The target is ZapA, a cell division protein from Gammaproteobacteria; the sequence shown may be one domain of it.

Target: MSRSKENKPIAVTILGEEYMVACAPDEEEELQASAQYLHQKMREIRTSGRIISNEHVAVMAALNITHEMLQAQAEKESVADDITPRLRSVREKVEAALNESNQLEL

The binder is an antibody Fv, with each chain numbered sequentially from its first residue. H: marks the heavy chain and L: the light chain.

Starting binder: VH: EVQLVESGGGLVQPGGSLRLSCAASGFTFSNNDMSWVRQAPGKGLEWVATILGLIPKTYYLDSVKGRFTISRDSSKNTLYLQMNSLRAEDTAVYYCAPDDTFGFQYWGQGTLVTVSS VL: DIQMTQSPSSLSASVGDRVTITCKASQNINKEVAWYQQKPGKAPKTLIYLASKLHTGVPSRFSGSGSGTDFTLTISSLQPEDFATYFCLQYYNWFPTFGQGTKVEIK

Co-folded model of the target and the binder:
């Protein structure tokens, strides 16, 4: 019995080369977006005016994307820290309001 | 099928302003990089500006930087080029094109901008 | 800035001739070259991308070759509808540049 959803090869182009990437059918749009993002970053490195190999461009793009990812994770943690006390404060105000309403109904 | 329709061209005096539009359909507009390319009468093709789809970044030809602004409205699938401080050398047919990993695969019909006293 | 030097600027040829147009890049641009055909009063049409790949619907008499700095567009047997101007483009970085164009005239 075969799987009901099987990966299929999807072509992505990176720095003028096609790569066949195994991809679940419902993930194809995300894969193409990821390939486009990587392409944009690699092309940006080439725009710096340095003549460098595709391997070097790929490594630099990976470092830049990794840095962006780590920055995004750090910001997400900071936002979560700020939001939790606010949510607690709002919950406390709502609970106080509900307690007053219940007493009036009684 | 990809369709691109430029509009907003016309006759304008030097120092004037004009806004070009490009209505796009047949592809995922918000993910695609978009470019303007121009061609002066009887001359070759010249890239003008690009706006990226996934990264909020723009690139400009040096001679138009500071005078032209590329922008997009993804809710209307429309690309714009705001052209200020126009000069005679900006006279050209302006094409819009998706800028994908294979260069400019599809082109609109173009809109003519004439900058003349 | 990457310069694309296209040659010749113009040529005249007879139906059935083999036509060759070249572009030279001022630096290595791998295979990120496209070729366009433009007829009078019309927008450009894509012929070739990635130096050698035919765009959908392009007749097989068109071919592209090259890598690095030297690129060639070939029309193996010129047809009357091939009267046009041809442009190369590098899209190696975010400052794409065109060759100056080659006008092909049919005798």
């Amino acid at each position: 019995m075969s799987r009901s959803k099987e990966n299929k090869p999807i072509a992505v182009t990176i720095l003028g080369e096609e790569y066949m990437v195994a991809c679940a059918p419902d993930e194809e749009e995300e894969l193409q977006a990821s390939a486009q993002y990587l392409h944009q970053k690699m092309r940006e490195i080439r725009t710096s005016g340095r003549i460098i190999s595709n391997e070097h461009v790929a490594v630099m793009a990976a470092l830049n994307i990794t840095h962006e990812m780590l920055q995004a994770q750090a910001e997400k943690e900071s936002v979560a820290d700020d939001i939790t006390p606010r949510l607690r404060s709002v919950r406390e105000k709502v609970e106080a309001a509900l307690n007053e309403s219940n007493q009036l109904e009684l | 099928e990809v369709q691109l329709v430029e509009s907003g061209g016309g006759l304008v005096q030097p120092g004037g302003s004009l806004r070009l539009s490009c209505a796009a359909s047949g592809f995922t507009f918000s993910n695609n990089d978009m470019s303007w390319v121009r061609q002066a009468p009887g001359k070759g093709l010249e890239w003008v500006a690009t706006i990226l789809g996934l990264i909020p970044k723009t690139y400009y030809l040096d001679s138009v930087k500071g005078r032209f602004t590329i922008s997009r409205d993804s809710s209307k699938n429309t690309l714009y080029l705001q052209m200020n401080s126009l000069r005679a050398e900006d006279t050209a047919v302006y094409y819009c094109a998706p800028d994908d990993t294979f260069g400019f695969q599809y082109w609109g019909q173009g809109t003519l901008v004439t900058v003349s006293s | 800035d990457i310069q694309m030097t296209q040659s010749p600027s113009s040529l005249s040829a007879s139906v059935g001739d083999r036509v060759t147009i070249t572009c030279k890049a001022s630096q290595n641009i791998n295979k990120e070259v496209a070729w366009y055909q433009q007829k009078p009063g019309k927008a450009p049409k894509t012929l070739i991308y990635l130096a050698s790949k035919l765009h959908t619907g392009v007749p097989s008499r068109f071919s592209g070759s090259g890598s690095g700095t030297d690129f060639t567009l070939t029309i193996s047997s010129l047809q009357p509808e091939d009267f046009a101007t041809y442009f190369c483009l590098q899209y190696y970085n975010w400052f794409p540049t065109f060759g100056q164009g080659t006008k092909v005239e049919i005798k």

Every structure and every binding result described here was computed by a model; none was measured in a laboratory.

## Design 1: H:F102L

The replacement is H:F102L, in CDR-H3, and predicted binding is essentially unchanged. In the starting sequence, H:F102 rests against the target's T13, a strand residue. H:L102 does the same. Leucine is smaller and not aromatic, but it is still greasy, which is probably enough for this modest contact. One light-chain contact, from L:Q27 to the target's I51, disappears without a visible penalty. The parent sequence keeps H:F102.

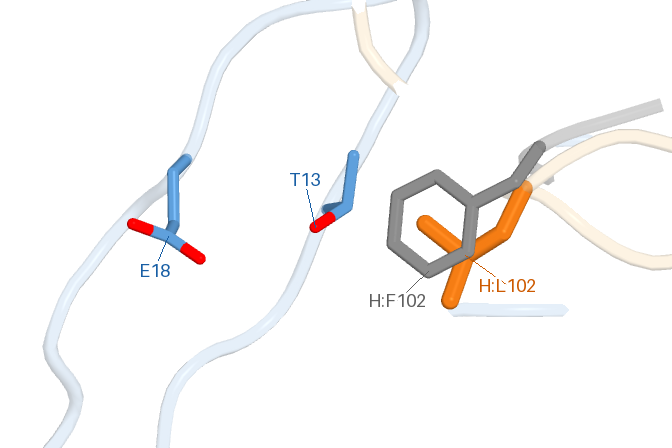
Close-up of H:F102L near target residues T13 and E18, with the old side chain in gray, the new one in orange and the target's residues in blue. Here and below, any dashes link polar atoms that lie close in one sampled model; a bond that most other predictions lack is treated as absent in the text.

## Design 2: H:Y59A + L:Y91F

This design pairs H:Y59A in CDR-H2 with L:Y91F in CDR-L3, and it comes out behind the parent sequence in the prediction. Both tyrosines start at the edge of the interface: H:Y59 only grazes the target's E44, and L:Y91 only grazes R43. With the replacements in place, the model no longer settles on a reliable arrangement, so there are no new contacts to compare. Alanine removes a whole aromatic ring, while phenylalanine removes just a hydroxyl, but the pair cannot show which change matters. Neither is kept.

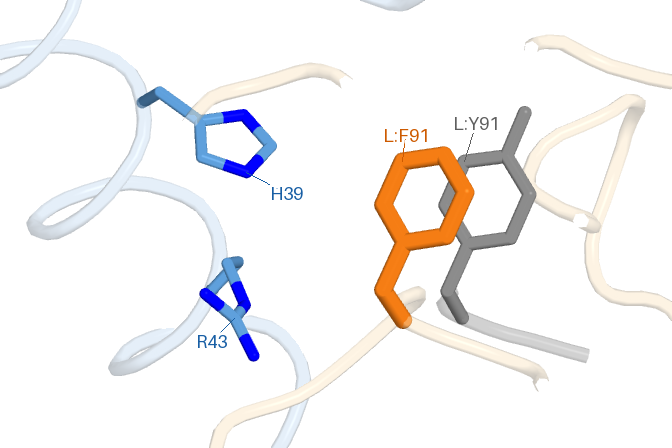
Close-up of L:Y91F near target residues H39 and R43.

## Design 3: L:E32I + L:F95W

Here L:E32I in CDR-L1 joins L:F95W in CDR-L3, and the pair is predicted to destabilize the complex strongly. In the parent sequence, L:E32 is busy: it sits against L15 and G16 in a target loop, its side chain hydrogen-bonds to the backbone of G16, and it forms a salt bridge with R46. L:F95 rests against T47. The model finds no dependable placement for the new pair. Isoleucine has no charge to offer R46, which may contribute, but the tryptophan could be equally responsible. The parent sequence stays as it was.

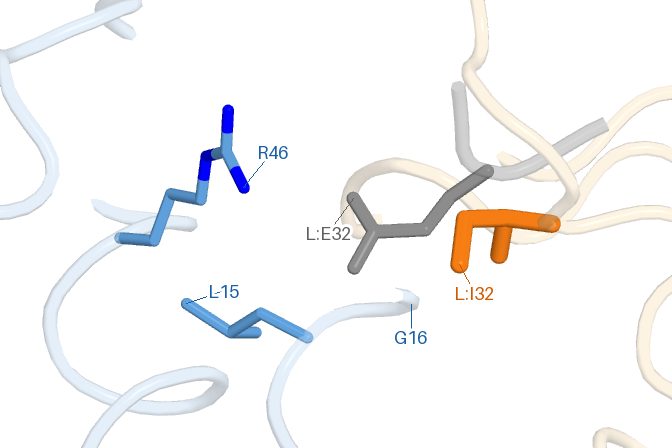
Close-up of L:E32I near target residues L15, G16 and R46.

## Design 4: H:D33E + H:D100T

The replacements are H:D33E in CDR-H1 and H:D100T in CDR-H3, and together they come out ahead in the prediction. H:E33 keeps what H:D33 had, hydrogen bonds to the target's Q36 and Q40 and contact with Q40; the acid is the same and only the side chain is longer. At position 100, a marginal contact with R43 becomes marginal contact with both H39 and R43. Elsewhere, the backbones of H:N31 and L:Y91 gain hydrogen bonds to Q40 and R43, while L:E32 gives up its contacts with L15 and G16. Those backbone bonds may account for the gain, but not for which replacement brings it. Both are carried forward.

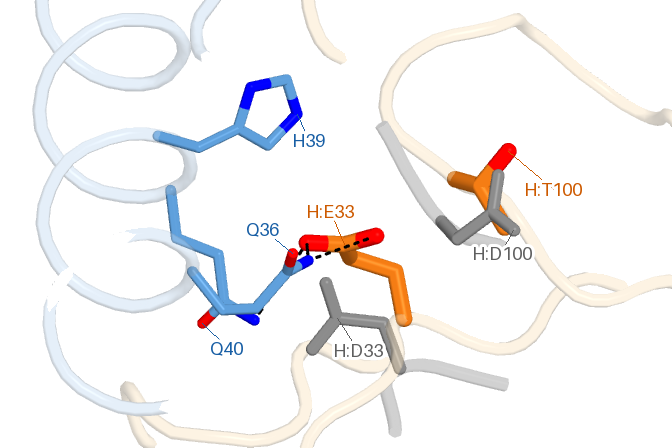
Close-up of H:D33E and H:D100T near target residues Q36, H39 and Q40.

## Design 5: H:L52H + L:N93Q

H:L52H in CDR-H2 is combined with L:N93Q in CDR-L3, and predicted affinity decreases. H:H52 still rests against the target's Q40, as leucine did. L:Q93 still touches T47, but the backbone hydrogen bond that L:N93 makes to R43 is gone. The heavy chain also shifts its partners: H:E33 trades a hydrogen bond to Q36 for a salt bridge with R43, and H:L54 loses both its contact with Q36 and its backbone hydrogen bond to Q40. Glutamine is just one carbon longer than asparagine, so that extra length may be what disturbs the loop, though histidine is not cleared. Neither replacement is kept.

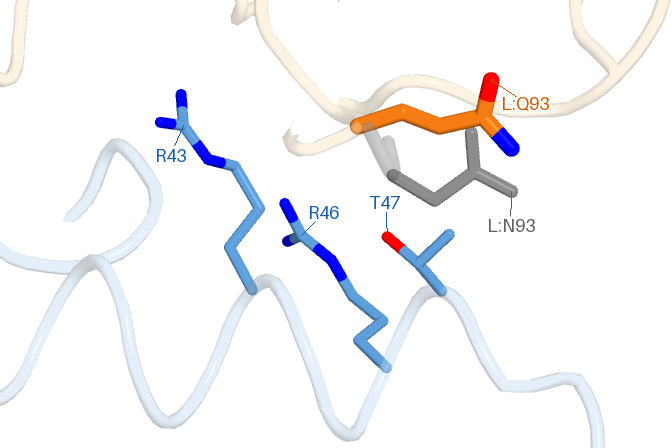
Close-up of L:N93Q near target residues R43, R46 and T47.

## Design 6: L:W94A

With the single replacement L:W94A, in CDR-L3, the design scores level with the parent sequence in the prediction. The tryptophan spreads over the target's Q40, R43, E44 and T47, and its backbone hydrogen-bonds to T47. Alanine keeps only the T47 contacts, including that backbone bond. Losing so much surface at no predicted cost suggests that the large indole contributes little net benefit here. The heavy chain rearranges too, with H:E33 exchanging its hydrogen bonds to Q36 and Q40 for a salt bridge with R43. Tryptophan remains in the parent sequence.

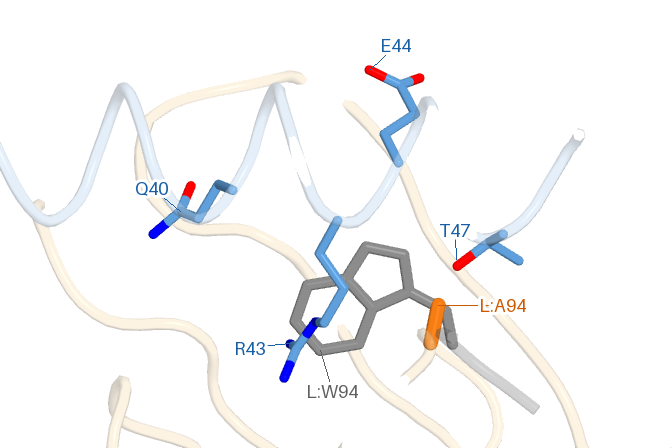
Close-up of L:W94A near target residues Q40, R43, E44 and T47.

## Design 7: H:I55L

The replacement is H:I55L, in CDR-H2, and predicted affinity holds steady. Isoleucine lies against the target's Y37, Q40 and K41, with a backbone hydrogen bond to Q40. Leucine reproduces every one of these contacts. The two side chains are equally large and equally greasy, differing only in where they branch, so a near tie is what simple chemistry would suggest. The parent sequence retains H:I55.

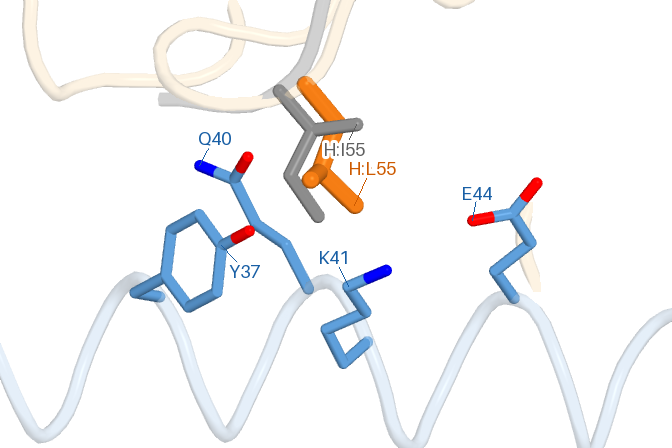
Close-up of H:I55L near target residues Y37, Q40, K41 and E44.

## Design 8: H:G53K + L:Y92K

Two lysines enter at once, H:G53K in CDR-H2 and L:Y92K in CDR-L3, and predicted binding is sharply reduced. H:G53 makes only slight contact with the target's Q40. L:Y92 does more, lying against R46 and hydrogen-bonding to it through its backbone. The model offers no trustworthy position for either lysine. Putting a positive charge where an aromatic ring met the positively charged R46 is a likely source of trouble, although the lysine at position 53 cannot be ruled out. Both replacements are dropped.

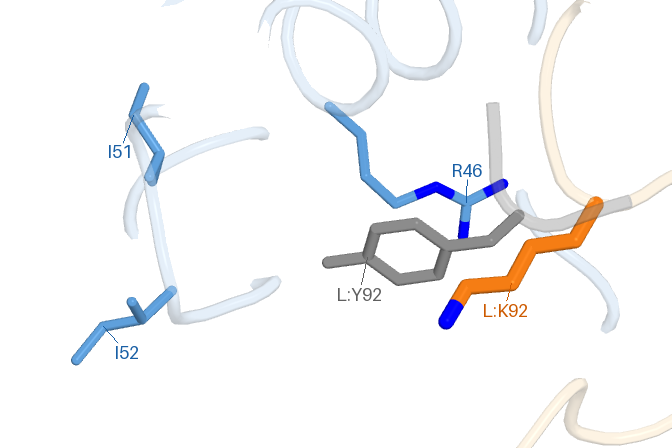
Close-up of L:Y92K near target residues R46, I51 and I52.

## Design 9: L:E32D

L:E32D shortens an acidic side chain in CDR-L1 by one carbon, and the predicted affinity stays about where it was. In the current parent sequence, L:E32 holds a salt bridge with the target's R46, and L:D32 holds it as well. L:N93 also picks up contact with R46. Keeping the negative charge is the simplest explanation for the tie. Glutamate stays in place.

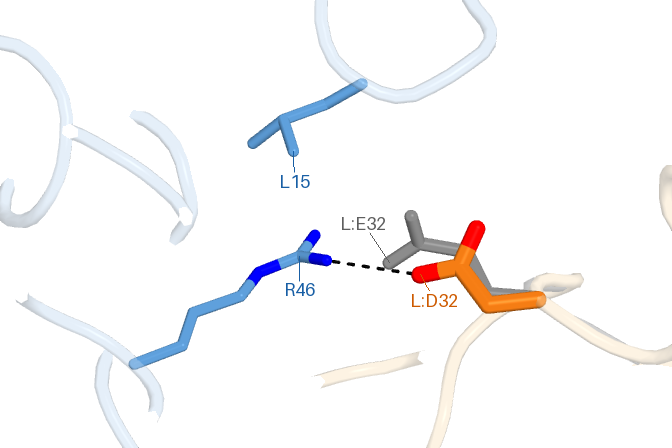
Close-up of L:E32D near target residues L15 and R46.

## Design 10: L:W94Y

The replacement is L:W94Y, in CDR-L3, and it is predicted to stabilize the complex relative to the parent sequence. Tyrosine keeps the contacts with the target's R43, E44 and T47 and the backbone hydrogen bond to T47, letting go only of Q40. H:Y59 now reaches T47, and L:E32 regains L15. Against that, H:E33 loses its hydrogen bonds to Q36 and Q40, and H:I55 loses its backbone bond to Q40. Tyrosine is smaller and more polar than tryptophan yet still aromatic, a balance that may suit this mostly polar and charged patch. L:Y94 joins the parent sequence.

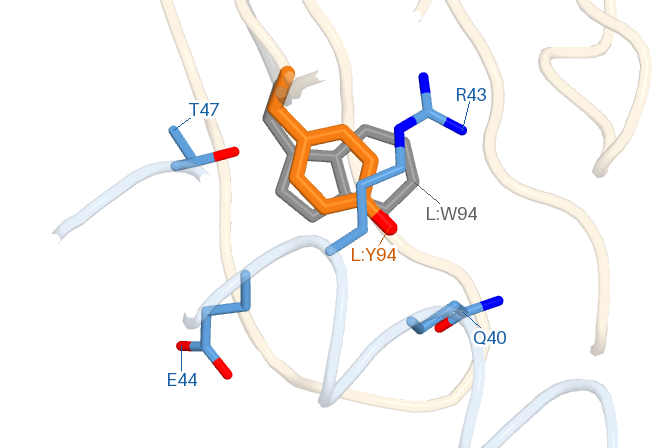
Close-up of L:W94Y near target residues Q40, R43, E44 and T47.

## Design 11: H:N31K

H:N31K places a lysine in CDR-H1, and the design is predicted to bind about as well as its parent. Asparagine touches the target through its backbone, which hydrogen-bonds to Q40. Lysine's backbone does the same and adds Q36. H:K57 gains a salt bridge with E44, while H:I55 loses contact with Y37. Because the listed contact at position 31 comes from the backbone, it is plausible that the side chain matters little. The parent sequence keeps H:N31.

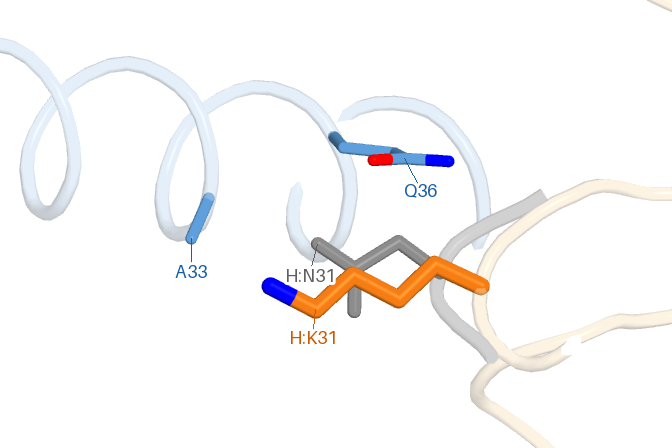
Close-up of H:N31K near target residues A33 and Q36.

## Design 12: H:N31K + L:P96N

H:N31K appears again, this time with L:P96N in CDR-L3, and the pair scores neither clearly above nor clearly below the parent sequence in the prediction. H:K31 again makes backbone hydrogen bonds to the target's Q36 and Q40. L:P96 has no steady contact with the target, and L:N96 achieves only a slight touch on R43. Asparagine brings a polar group that proline lacks, but here it finds no firm partner. Neither replacement is adopted.

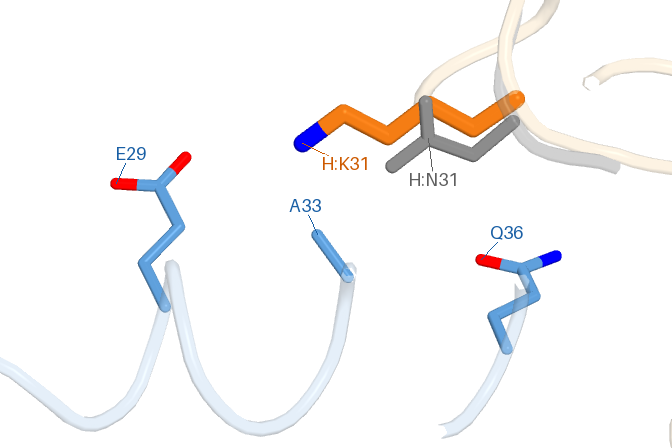
Close-up of H:N31K near target residues E29, A33 and Q36.

## Design 13: L:E32F

L:E32F swaps the acid in CDR-L1 for an aromatic ring, and predicted binding barely moves. L:E32 touches the target's L15 and G16 and forms a salt bridge with R46. L:F32 touches all three residues but cannot form the salt bridge. Its neighbor L:K31 gains a salt bridge with the target's E17 and a side-chain hydrogen bond to the backbone of G16, while H:Y59 loses T47. The new contacts may offset the lost charge pairing. Glutamate remains in the parent sequence.

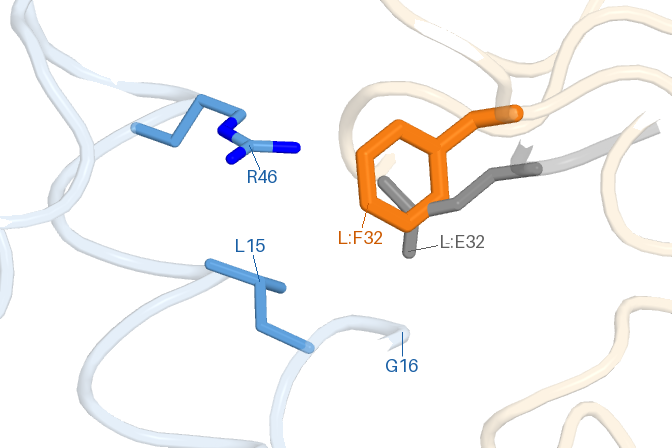
Close-up of L:E32F near target residues L15, G16 and R46.

## Design 14: H:E33D + L:P96N

H:E33D returns CDR-H1 to its starting aspartate, alongside L:P96N in CDR-L3, and predicted binding is improved. H:E33 touches the target's Q40 and forms a salt bridge with R43; H:D33 keeps only the Q40 contact. L:N96 now makes a hydrogen bond to R43, where proline had no steady contact, and H:N32 gains one to Q36. A polar side chain at position 96 may therefore help to replace the lost hold on R43, but the two replacements are not separated here. Both move into the parent sequence.

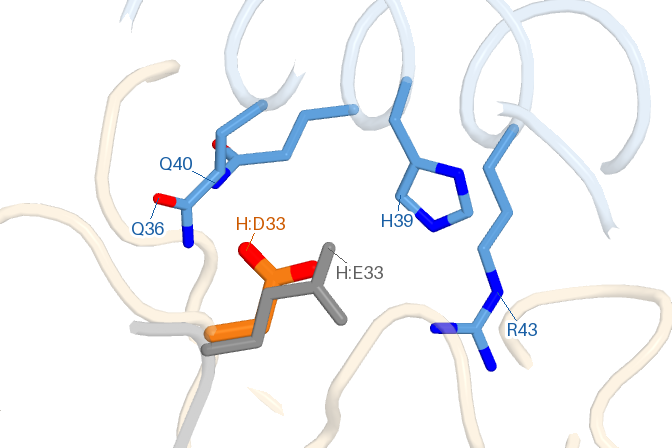
Close-up of H:E33D near target residues Q36, H39, Q40 and R43.

## Design 15: L:N30W + L:Y94W

Two tryptophans go in together, L:N30W in CDR-L1 and L:Y94W in CDR-L3, and the design falls far behind its parent in the prediction. L:N30 merely brushes the target's R46 and N54, while L:W30 lies against I51, I52 and S53. L:W94 gains Q40, loses E44, and keeps R43, T47 and the backbone bond to T47. Several heavy-chain contacts also change, with H:N32 losing its hydrogen bond to Q36. The contacts look ample, so they do not explain the size of the drop. Neither tryptophan is kept.

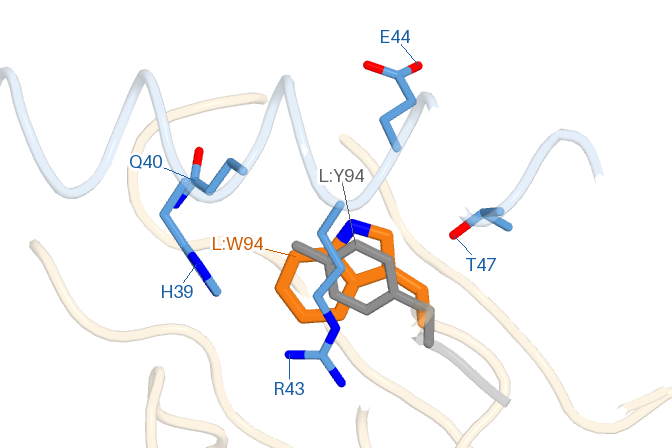
Close-up of L:Y94W near target residues H39, Q40, R43, E44 and T47.

## Design 16: H:L52V + L:E32F

H:L52V in CDR-H2 is tried with L:E32F in CDR-L1, and the predicted affinity is unchanged. H:L52 makes only light contact with the target's Q40, and the smaller H:V52 rests against it more firmly. L:F32 keeps L15 and touches R46, but gives up G16 and the salt bridge. New salt bridges, H:D33 with R43 and H:K57 with E44, appear as H:N32 loses its hydrogen bond to Q36. These exchanges may roughly cancel. The parent sequence stands.

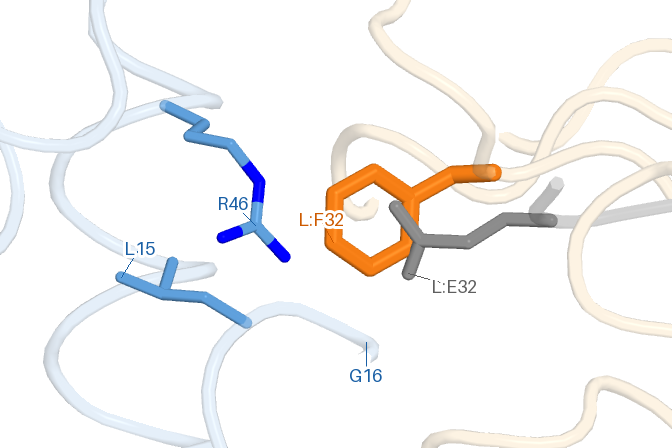
Close-up of L:E32F near target residues L15, G16 and R46.

## The best design and what ZapA wants

The best design is the one that emerged from H:E33D + L:P96N. It differs from the start by H:D100T, L:W94Y and L:P96N, and its predicted affinity is far above the starting sequence's. Confidence in its modelled interface is only moderate.

Final binder: VH: EVQLVESGGGLVQPGGSLRLSCAASGFTFSNNDMSWVRQAPGKGLEWVATILGLIPKTYYLDSVKGRFTISRDSSKNTLYLQMNSLRAEDTAVYYCAPDTTFGFQYWGQGTLVTVSS VL: DIQMTQSPSSLSASVGDRVTITCKASQNINKEVAWYQQKPGKAPKTLIYLASKLHTGVPSRFSGSGSGTDFTLTISSLQPEDFATYFCLQYYNYFNTFGQGTKVEIK

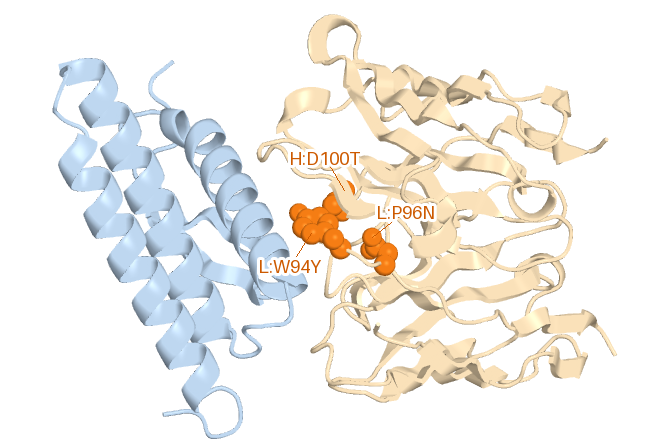
The whole final complex, with the target in pale blue, the binder in pale orange and the side chains that differ from the start as orange spheres.

The predictions favor a binder that lies along the target helix carrying Q36, Q40, R43, E44 and T47, and also reaches the loop at L15 and G16.

CDR-L3 carries much of the interface. Position L:94 has the clearest lesson: tyrosine is favored over tryptophan, while alanine merely equals tryptophan. A medium-sized, partly polar aromatic looks best. At L:96, asparagine can hydrogen-bond to R43, but it appeared in one neutral pair and one improved pair, so its own share is unknown. L:Y92 and L:N93 are sensible to keep, since lysine and glutamine there appeared only in pairs that lost ground.

R43 and R46 make the surface positively charged, so acids facing them make sense. H:D99 forms a salt bridge with R43 in the final model, though it was never varied. L:32 accepts glutamate, aspartate or phenylalanine with little predicted change; isoleucine appeared only in a pair that fared far worse.

In the heavy chain, H:55 wants a greasy, branched side chain against Y37, Q40 and K41, and isoleucine and leucine serve equally. H:102 likewise takes phenylalanine or leucine against T13. H:31 works through its backbone and tolerates lysine. H:33 suits an acid, but glutamate and aspartate each arrived in an improved pair, so neither is shown to be better. Threonine at H:100 also came in with a partner, and its contribution remains open.

What to avoid, with the doubt that paired changes leave, is added positive charge near R46, extra tryptophans at the light-chain edge, and the loss of the tyrosines at H:59 and L:91. More contact is not a reliable guide by itself: the double-tryptophan design touched plenty of the target and still fell far behind.